The surface covered by the binder was one face of a helix, together with nearby loops, on the BON domain-containing protein of Nitrolancea hollandica Lb. That helix carried an arginine, several aspartates and an exposed tryptophan, and the binder was an 84-residue helical minibinder.

Target: MPYYWTPYPYPHYYWAPFGPSYVPVTRSDAGIGTDVVNALRNDTWIDSNSINVSVDNGVVTLTGTVPNLFQKRQAGDDAWDVPGVMDVNNNLVITGS

Starting binder: SVERVRSILESIAERLRKPRISPEEVLELKRELLKIKSVLSAKVLYFFNRAIQAIEEDDPARYFHADRFKKYAATFLNEYAANQ

Modelled complex:
Amino acid sequence: MPYYWTPYPYPHYYWAPFGPSYVPVTRSDAGIGTDVVNALRNDTWIDSNSINVSVDNGVVTLTGTVPNLFQKRQAGDDAWDVPGVMDVNNNLVITGS
Amino acid sequence: SVERVRSILESIAERLRKPRISPEEVLELKRELLKIKSVLSAKVLYFFNRAIQAIEEDDPARYFHADRFKKYAATFLNEYAANQ
């Protein structure tokens, strides 16, 4: 199991009077992806226009280009800051400025 | 135990903010983290590495990175304690 926190739905209905909806819930990949895109777009320190985001089972992958190492690191930090992110593959290529 | 993990993470967070951190203390911080690495989230490990990187590079933003680690360590501890 990739997660082990939060008191939301449990995996087994029969042992929980709370019902099947009480299972620890990892955030959806779509929700994570939206939040990562928004975090990058809202970061005034980076130009996110050439950054692509994909999410698979909580693992964020950043591809595309940035002009320098600072922006590559900043984009990685922004992705990690999103709740539910389990890992980040920062594959951004530095083009220089 | 939760208390051992808490003690180690809180000590690391405090030590990352010392005004001067020798290369020897950086190694000690890494060793301390390794004692509990198997239970830590990837997010805590990432921000620990960012905090260490800032110290090693003499980054003027090192205190920001130390405080970000502290925030995520605290969040992790709350979740870890709830799941024990």
């Amino acid at each position: 199991m990739p997660y082990y926190w939060t008191p939301y739905p449990y995996p087994h209905y029969y042992w929980a009077p709370f019902g099947p909806s009480y299972v620890p819930v990892t955030r959806s990949d779509a929700g994570i992806g939206t939040d990562v895109v928004n975090a990058l777009r809202n970061d005034t320190w980076i130009d996110s226009n050439s950054i692509n985001v994909s999410v698979d089972n909580g693992v964020v992958t950043l591809t595309g280009t940035v002009p320098n190492l600072f922006q590559k690191r900043q984009a990685g930090d922004d992705a990690w800051d999103v709740p539910g992110v389990m890992d980040v593959n920062n594959n951004l290529v530095i083009t220089g400025s | 135990s939760v208390e051992r993990v808490r003690s180690i993470l809180e000590s690391i967070a405090e030590r990352l903010r010392k005004p001067r951190i020798s290369p020897e203390e950086v190694l000690e911080l890494k060793r301390e983290l390794l004692k509990i690495k198997s239970v830590l989230s990837a997010k805590v490990l990432y921000f620990f590495n960012r905090a260490i990187q800032a110290i090693e590079e003499d980054d003027p933003a090192r205190y920001f990175h130390a405080d970000r680690f502290k925030k995520y360590a605290a969040t992790f501890l709350n979740e870890y304690a709830a799941n024990q």

All structures and binding outcomes here were estimated by computation, and none was measured.

At the start, the binder's third helix ran along target R73, D77 and W80, while its fourth reached D77 and D81. Each candidate was made by swapping residues in the parent, the best design up to that point, and was compared with it.

## Candidate 1: A42V and R68M

The predicted verdict on A42V with R68M was greatly reduced binding. In the parent, A42 rested against target W80 and R68 formed a salt bridge with target D77. Valine added bulk and methionine removed the charge. Either could have mattered, as the candidate could not be reliably placed on the target.

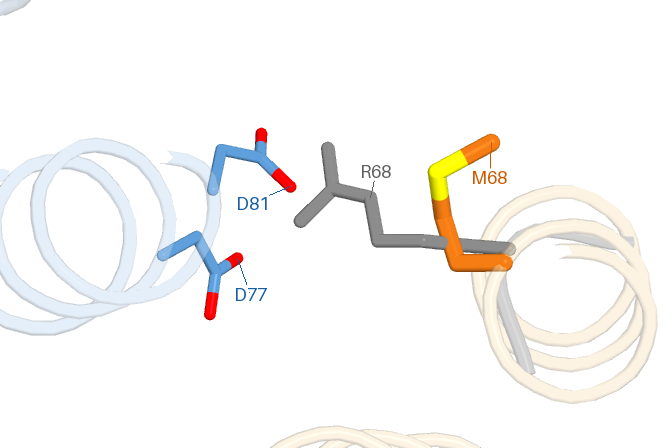
R68M near target D77 and D81, with the old side chain in gray, the new one in orange and target residues in blue. These views use one predicted model apiece and draw its polar contacts as dashes; the discussion ignores those that don't recur across predictions.

## Candidate 2: A42F and R50S

For A42F with R50S, the model expected binding to fall steeply. R50 had lain against target R73, despite their like charges, and paired with D77. Serine was too short and uncharged to do the same, and phenylalanine may have crowded target W80. No dependable complex emerged.

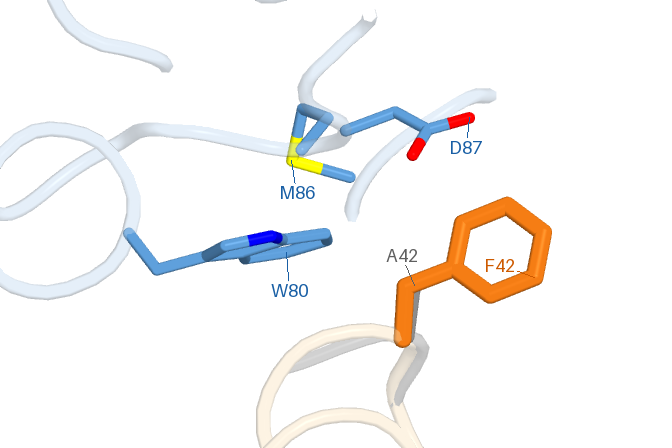
A42F beside target W80, M86 and D87.

## Candidate 3: F47V and E79A

As a result of F47V and E79A, much predicted affinity was lost. The ring of F47 had lain against target W80, but the shorter valine made no lasting contact. The binder shifted, and its R68 gained a hydrogen bond to the backbone of target D77. Position 79 was out of steady contact both times, which pointed to the lost ring as the likelier cause.

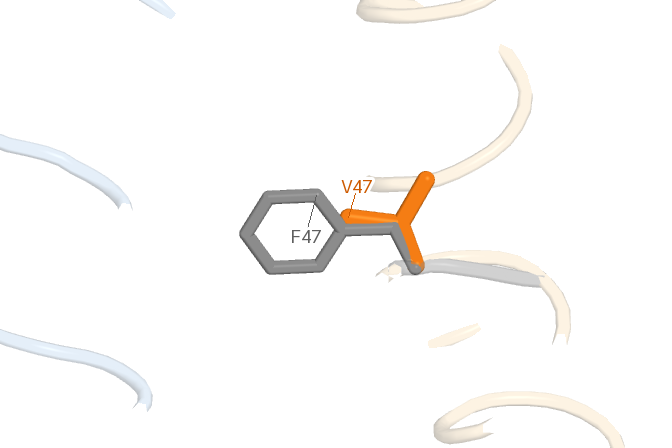
F47V, with no target residue near enough to be drawn.

## Candidate 4: Q53W and N83S

With Q53W and N83S, computed binding held about steady. Tryptophan leaned on target R73 as glutamine had, with some movement of the binder, and position 83 stayed clear of the target. Position 53 seemed to tolerate a large ring without profiting from it, and the parent was retained.

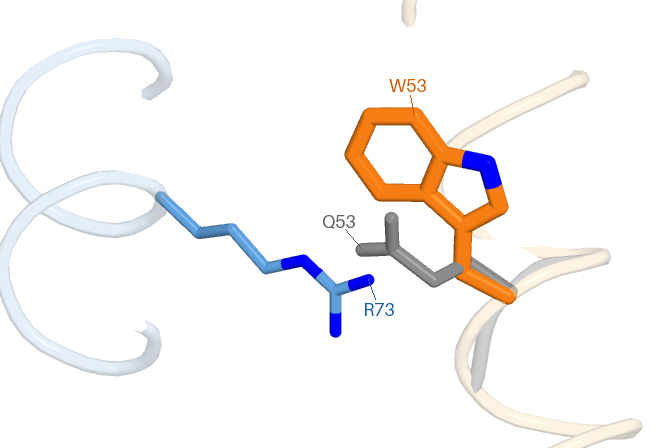
Q53W next to target R73.

## Candidate 5: R50E and E79I

One would have expected the R50E and E79I candidate to bind far more weakly than the parent. Glutamate at 50 might have suited target R73, but it also set a negative charge beside D77, the arginine's former partner. Since E79 had made no regular contact, that reversal was the probable culprit, although the new arrangement was too uncertain to read.

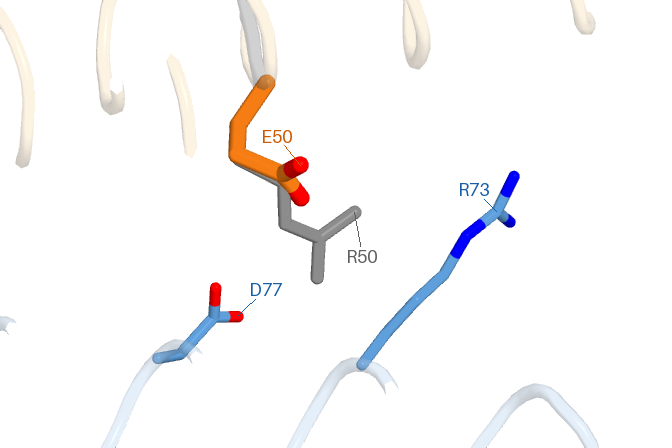
R50E near target R73 and D77.

## Candidate 6: Y46R and F47W

Y46R and F47W in the binder were expected to lower affinity sharply. Y46 had hydrogen-bonded to target D77 and lain against both D77 and W80, with F47 also on W80. Arginine offered a complementary charge but no ring, and tryptophan needed more room. The pair may have spoiled the fit around W80, but the model settled on no binding mode.

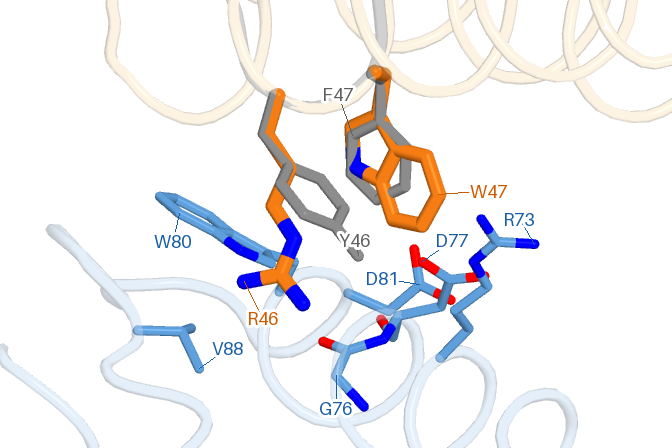
Y46R and F47W near target R73, D77, W80 and D81.

## Candidate 7: A42S and F47V

The computed verdict on A42S with F47V was much weaker binding. Serine kept alanine's contact with target W80, whereas valine again lost it. The binder moved and its R68 drew closer to target D77, apparently without making up for the missing ring.

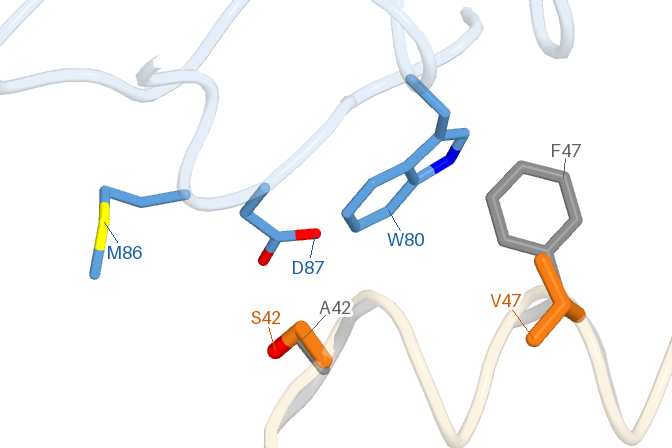
A42S and F47V with target W80, M86 and D87.

## Candidate 8: Y63F and N78A

For Y63F with N78A, the model expected binding to rise. Both positions lay in the fourth helix, and neither touched the target consistently before or after, so their contacts did not explain the gain. The binder did shift, and alanine generally favors helices, so the effect may have come through the binder's own structure. This candidate became the parent, carrying both swaps forward.

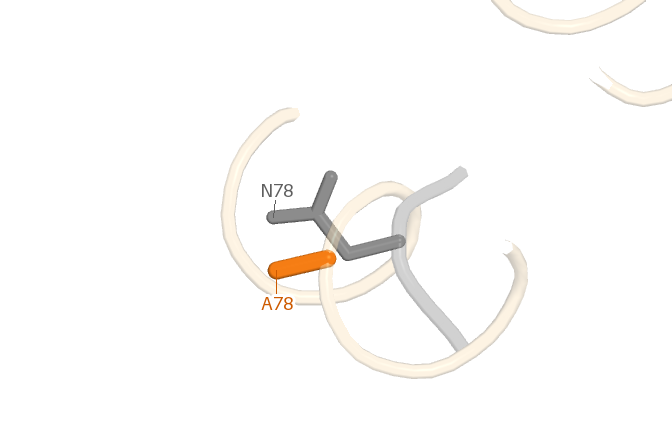
N78A, with no target residue within drawing range.

## Candidate 9: K43E and E57D

K43E and E57D together brought a large loss of predicted affinity. K43 had lain on target W80 and hydrogen-bonded to the backbone of W80 and V82, while E57 paired with target R73. Glutamate could not donate hydrogen bonds to backbone carbonyls, and aspartate shortened the reach toward R73. No trustworthy structure was obtained, and the two effects could not be separated.

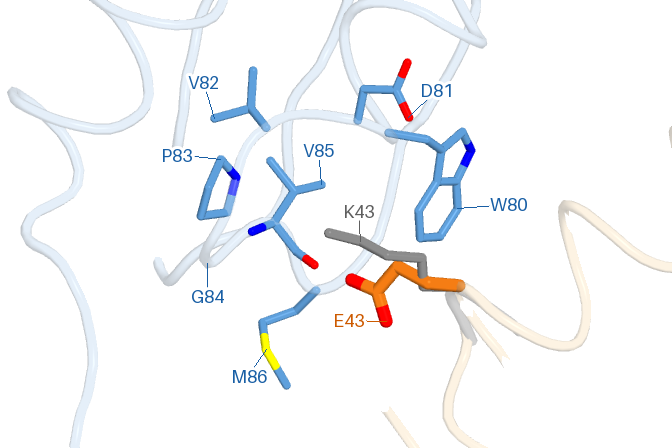
K43E beside target W80, D81, V82 and the loop through M86.

## Candidate 10: K43H and F47V

With K43H and F47V, modelled binding deteriorated greatly against the parent. The binder sat differently, with histidine still on target W80 but bonded to the backbone of V85 instead of W80 and V82. Valine once more fell short of the target. F47V had now appeared in three poor candidates, which implicated it, though it was never tried alone.

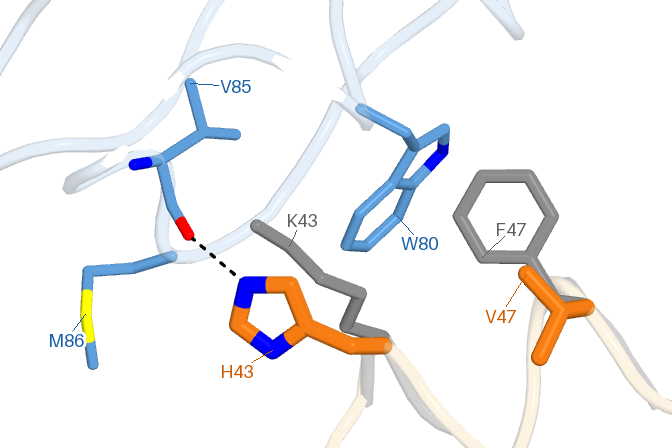
K43H and F47V with target W80, V85 and M86.

## Candidate 11: K43R and Y46L

One would have expected K43R with Y46L to bind much less tightly. Arginine kept the charge at 43, but its broad tip may have fitted the target backbone less well than lysine's. Leucine lacked both the ring that lay on target W80 and the hydroxyl that bonded to D77. The binder's position was left unresolved.

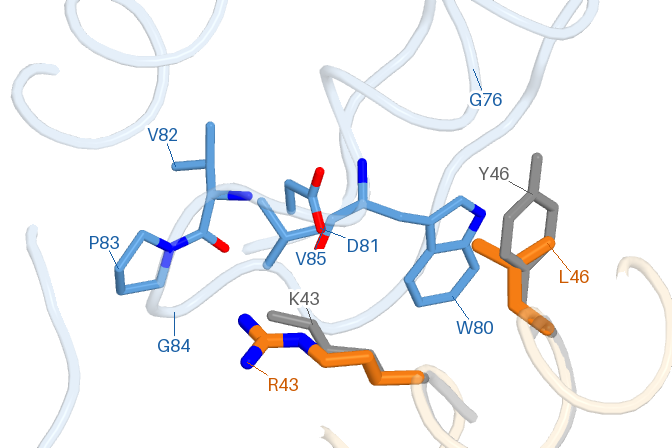
K43R and Y46L near target W80, D81 and V82.

## Candidate 12: R68V and K71Y

R68V and K71Y were expected to cut affinity severely. R68 had paired with target D77, and K71 had just grazed D81. In the shifted complex, valine touched target Y13, while tyrosine met W15, G19 and P20 and bonded to the P20 backbone. Binder T75 reached target Y22, but R50 came off R73. The new contacts with the target's N-terminal stretch seemed a poor trade for those along its helix.

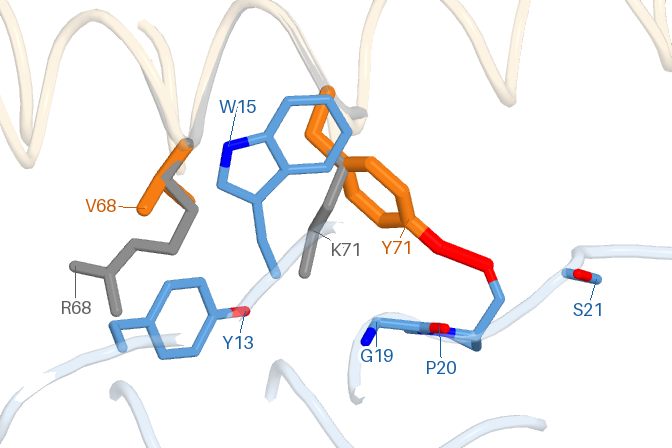
R68V and K71Y with target Y13, W15, G19 and P20.

## Candidate 13: F64K and Y72H

The predicted verdict on F64K with Y72H was improved binding. F64 had made no steady contact, and lysine only brushed target Q74. Histidine preserved tyrosine's hydrogen bond and packing with target D81. As the binder shifted, its R68 gained a salt bridge with target D78, while Q53 gave up a hydrogen bond to R73.

The added positive charge and the smaller ring may each have helped the fourth helix settle against the aspartates, but neither was tested alone. Both swaps were kept in the new parent.

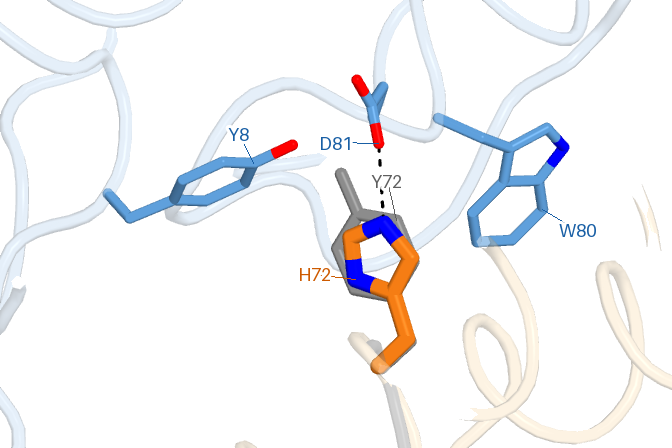
Y72H near target Y8, W80 and D81.

## Candidate 14: A42S and K64R

For A42S with K64R, the model expected binding to fall. Serine still touched target W80, and arginine formed salt bridges with target D43 and D78 where lysine had only skimmed Q74. With a shift of the binder, R50 also bonded to target Q74 and R68 lay against D81. These gains did not explain the decline, though a polar hydroxyl beside W80 may have carried a cost.

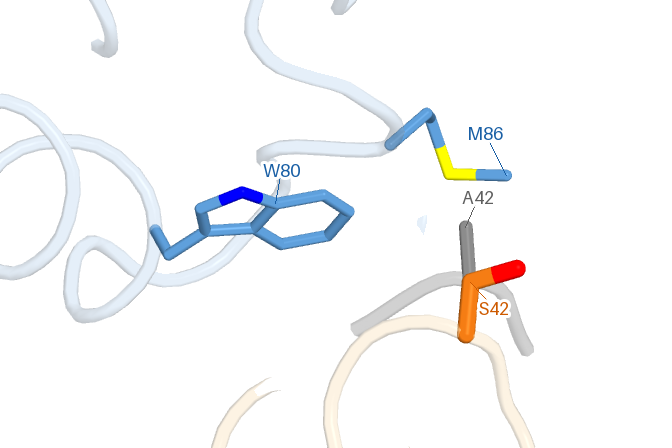
A42S beside target W80 and M86.

## Candidate 15: Y46P and Q53D

As a result of Y46P and Q53D, predicted affinity dropped heavily. In this parent, Y46 bonded to both the side chain and backbone of target D77 and lay against W80. Proline could supply neither hydrogen bond and probably distorted the third helix. Any attraction between the new aspartate and target R73, which Q53 had touched, was not enough to yield a credible complex.

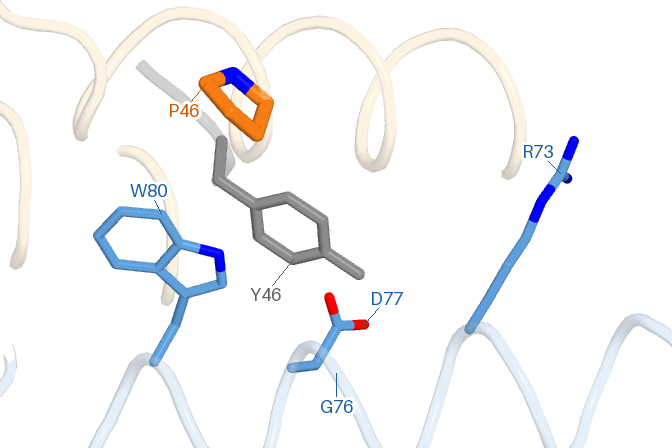
Y46P near target R73, G76, D77 and W80.

## Candidate 16: A42Y and K43Y

With A42Y and K43Y, computed binding fell far below the parent's. Both tyrosines touched target W80, and Y42 also reached P11, but Y43 bonded to the backbone of V85 in place of W80 and V82. The binder shifted, bringing its D59 against target F70 and its P60 and A61 against W45. The bulky rings may have pushed it out of a better fit.

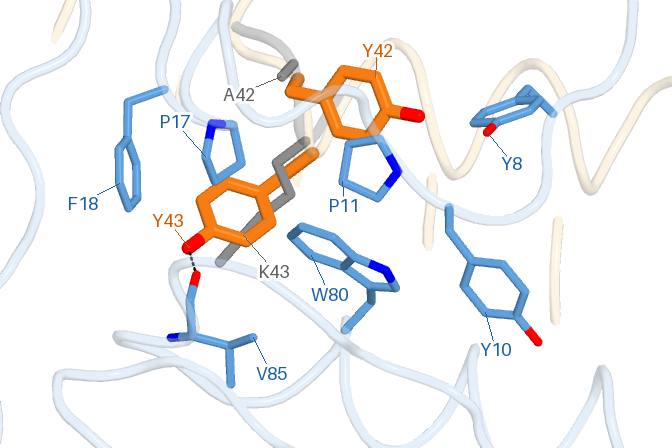
A42Y and K43Y with target P11, W80 and V85.

## What the target favored

The best design was candidate 13, carrying Y63F, F64K, Y72H and N78A. Its interface was modelled with confidence, and it was predicted to bind far better than the starting binder.

Final binder: SVERVRSILESIAERLRKPRISPEEVLELKRELLKIKSVLSAKVLYFFNRAIQAIEEDDPARFKHADRFKKHAATFLAEYAANQ

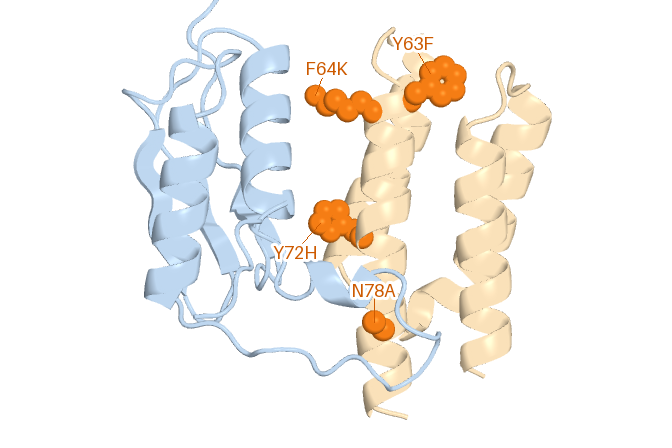
The final complex, with the target in pale blue, the binder in pale orange and the side chains changed from the start as orange spheres.

Because swaps always came in pairs, the preference at any one position remained an inference. Around target W80, the predictions favored keeping the binder's third helix as it began: a small alanine at 42, a lysine at 43 to reach the target backbone, a tyrosine at 46 that also bonded to D77, and a phenylalanine at 47. Further along, R50 paired with target D77 and E57 with R73, while position 53 accepted glutamine or tryptophan.

On the fourth helix, the predictions favored positive charges and hydrogen-bond donors facing the target's aspartates. In the final design, R68 paired with target D78 and D81, K71 and H72 both engaged D81, and E79 rested on Y22. Both predicted gains came from swaps in this helix.

The changes to avoid were added bulk at 42, replacement of K43, loss of the rings at 46 and 47, and removal of the positive charge at 50 or 68. New contacts elsewhere on the target did not make up for disturbing this core.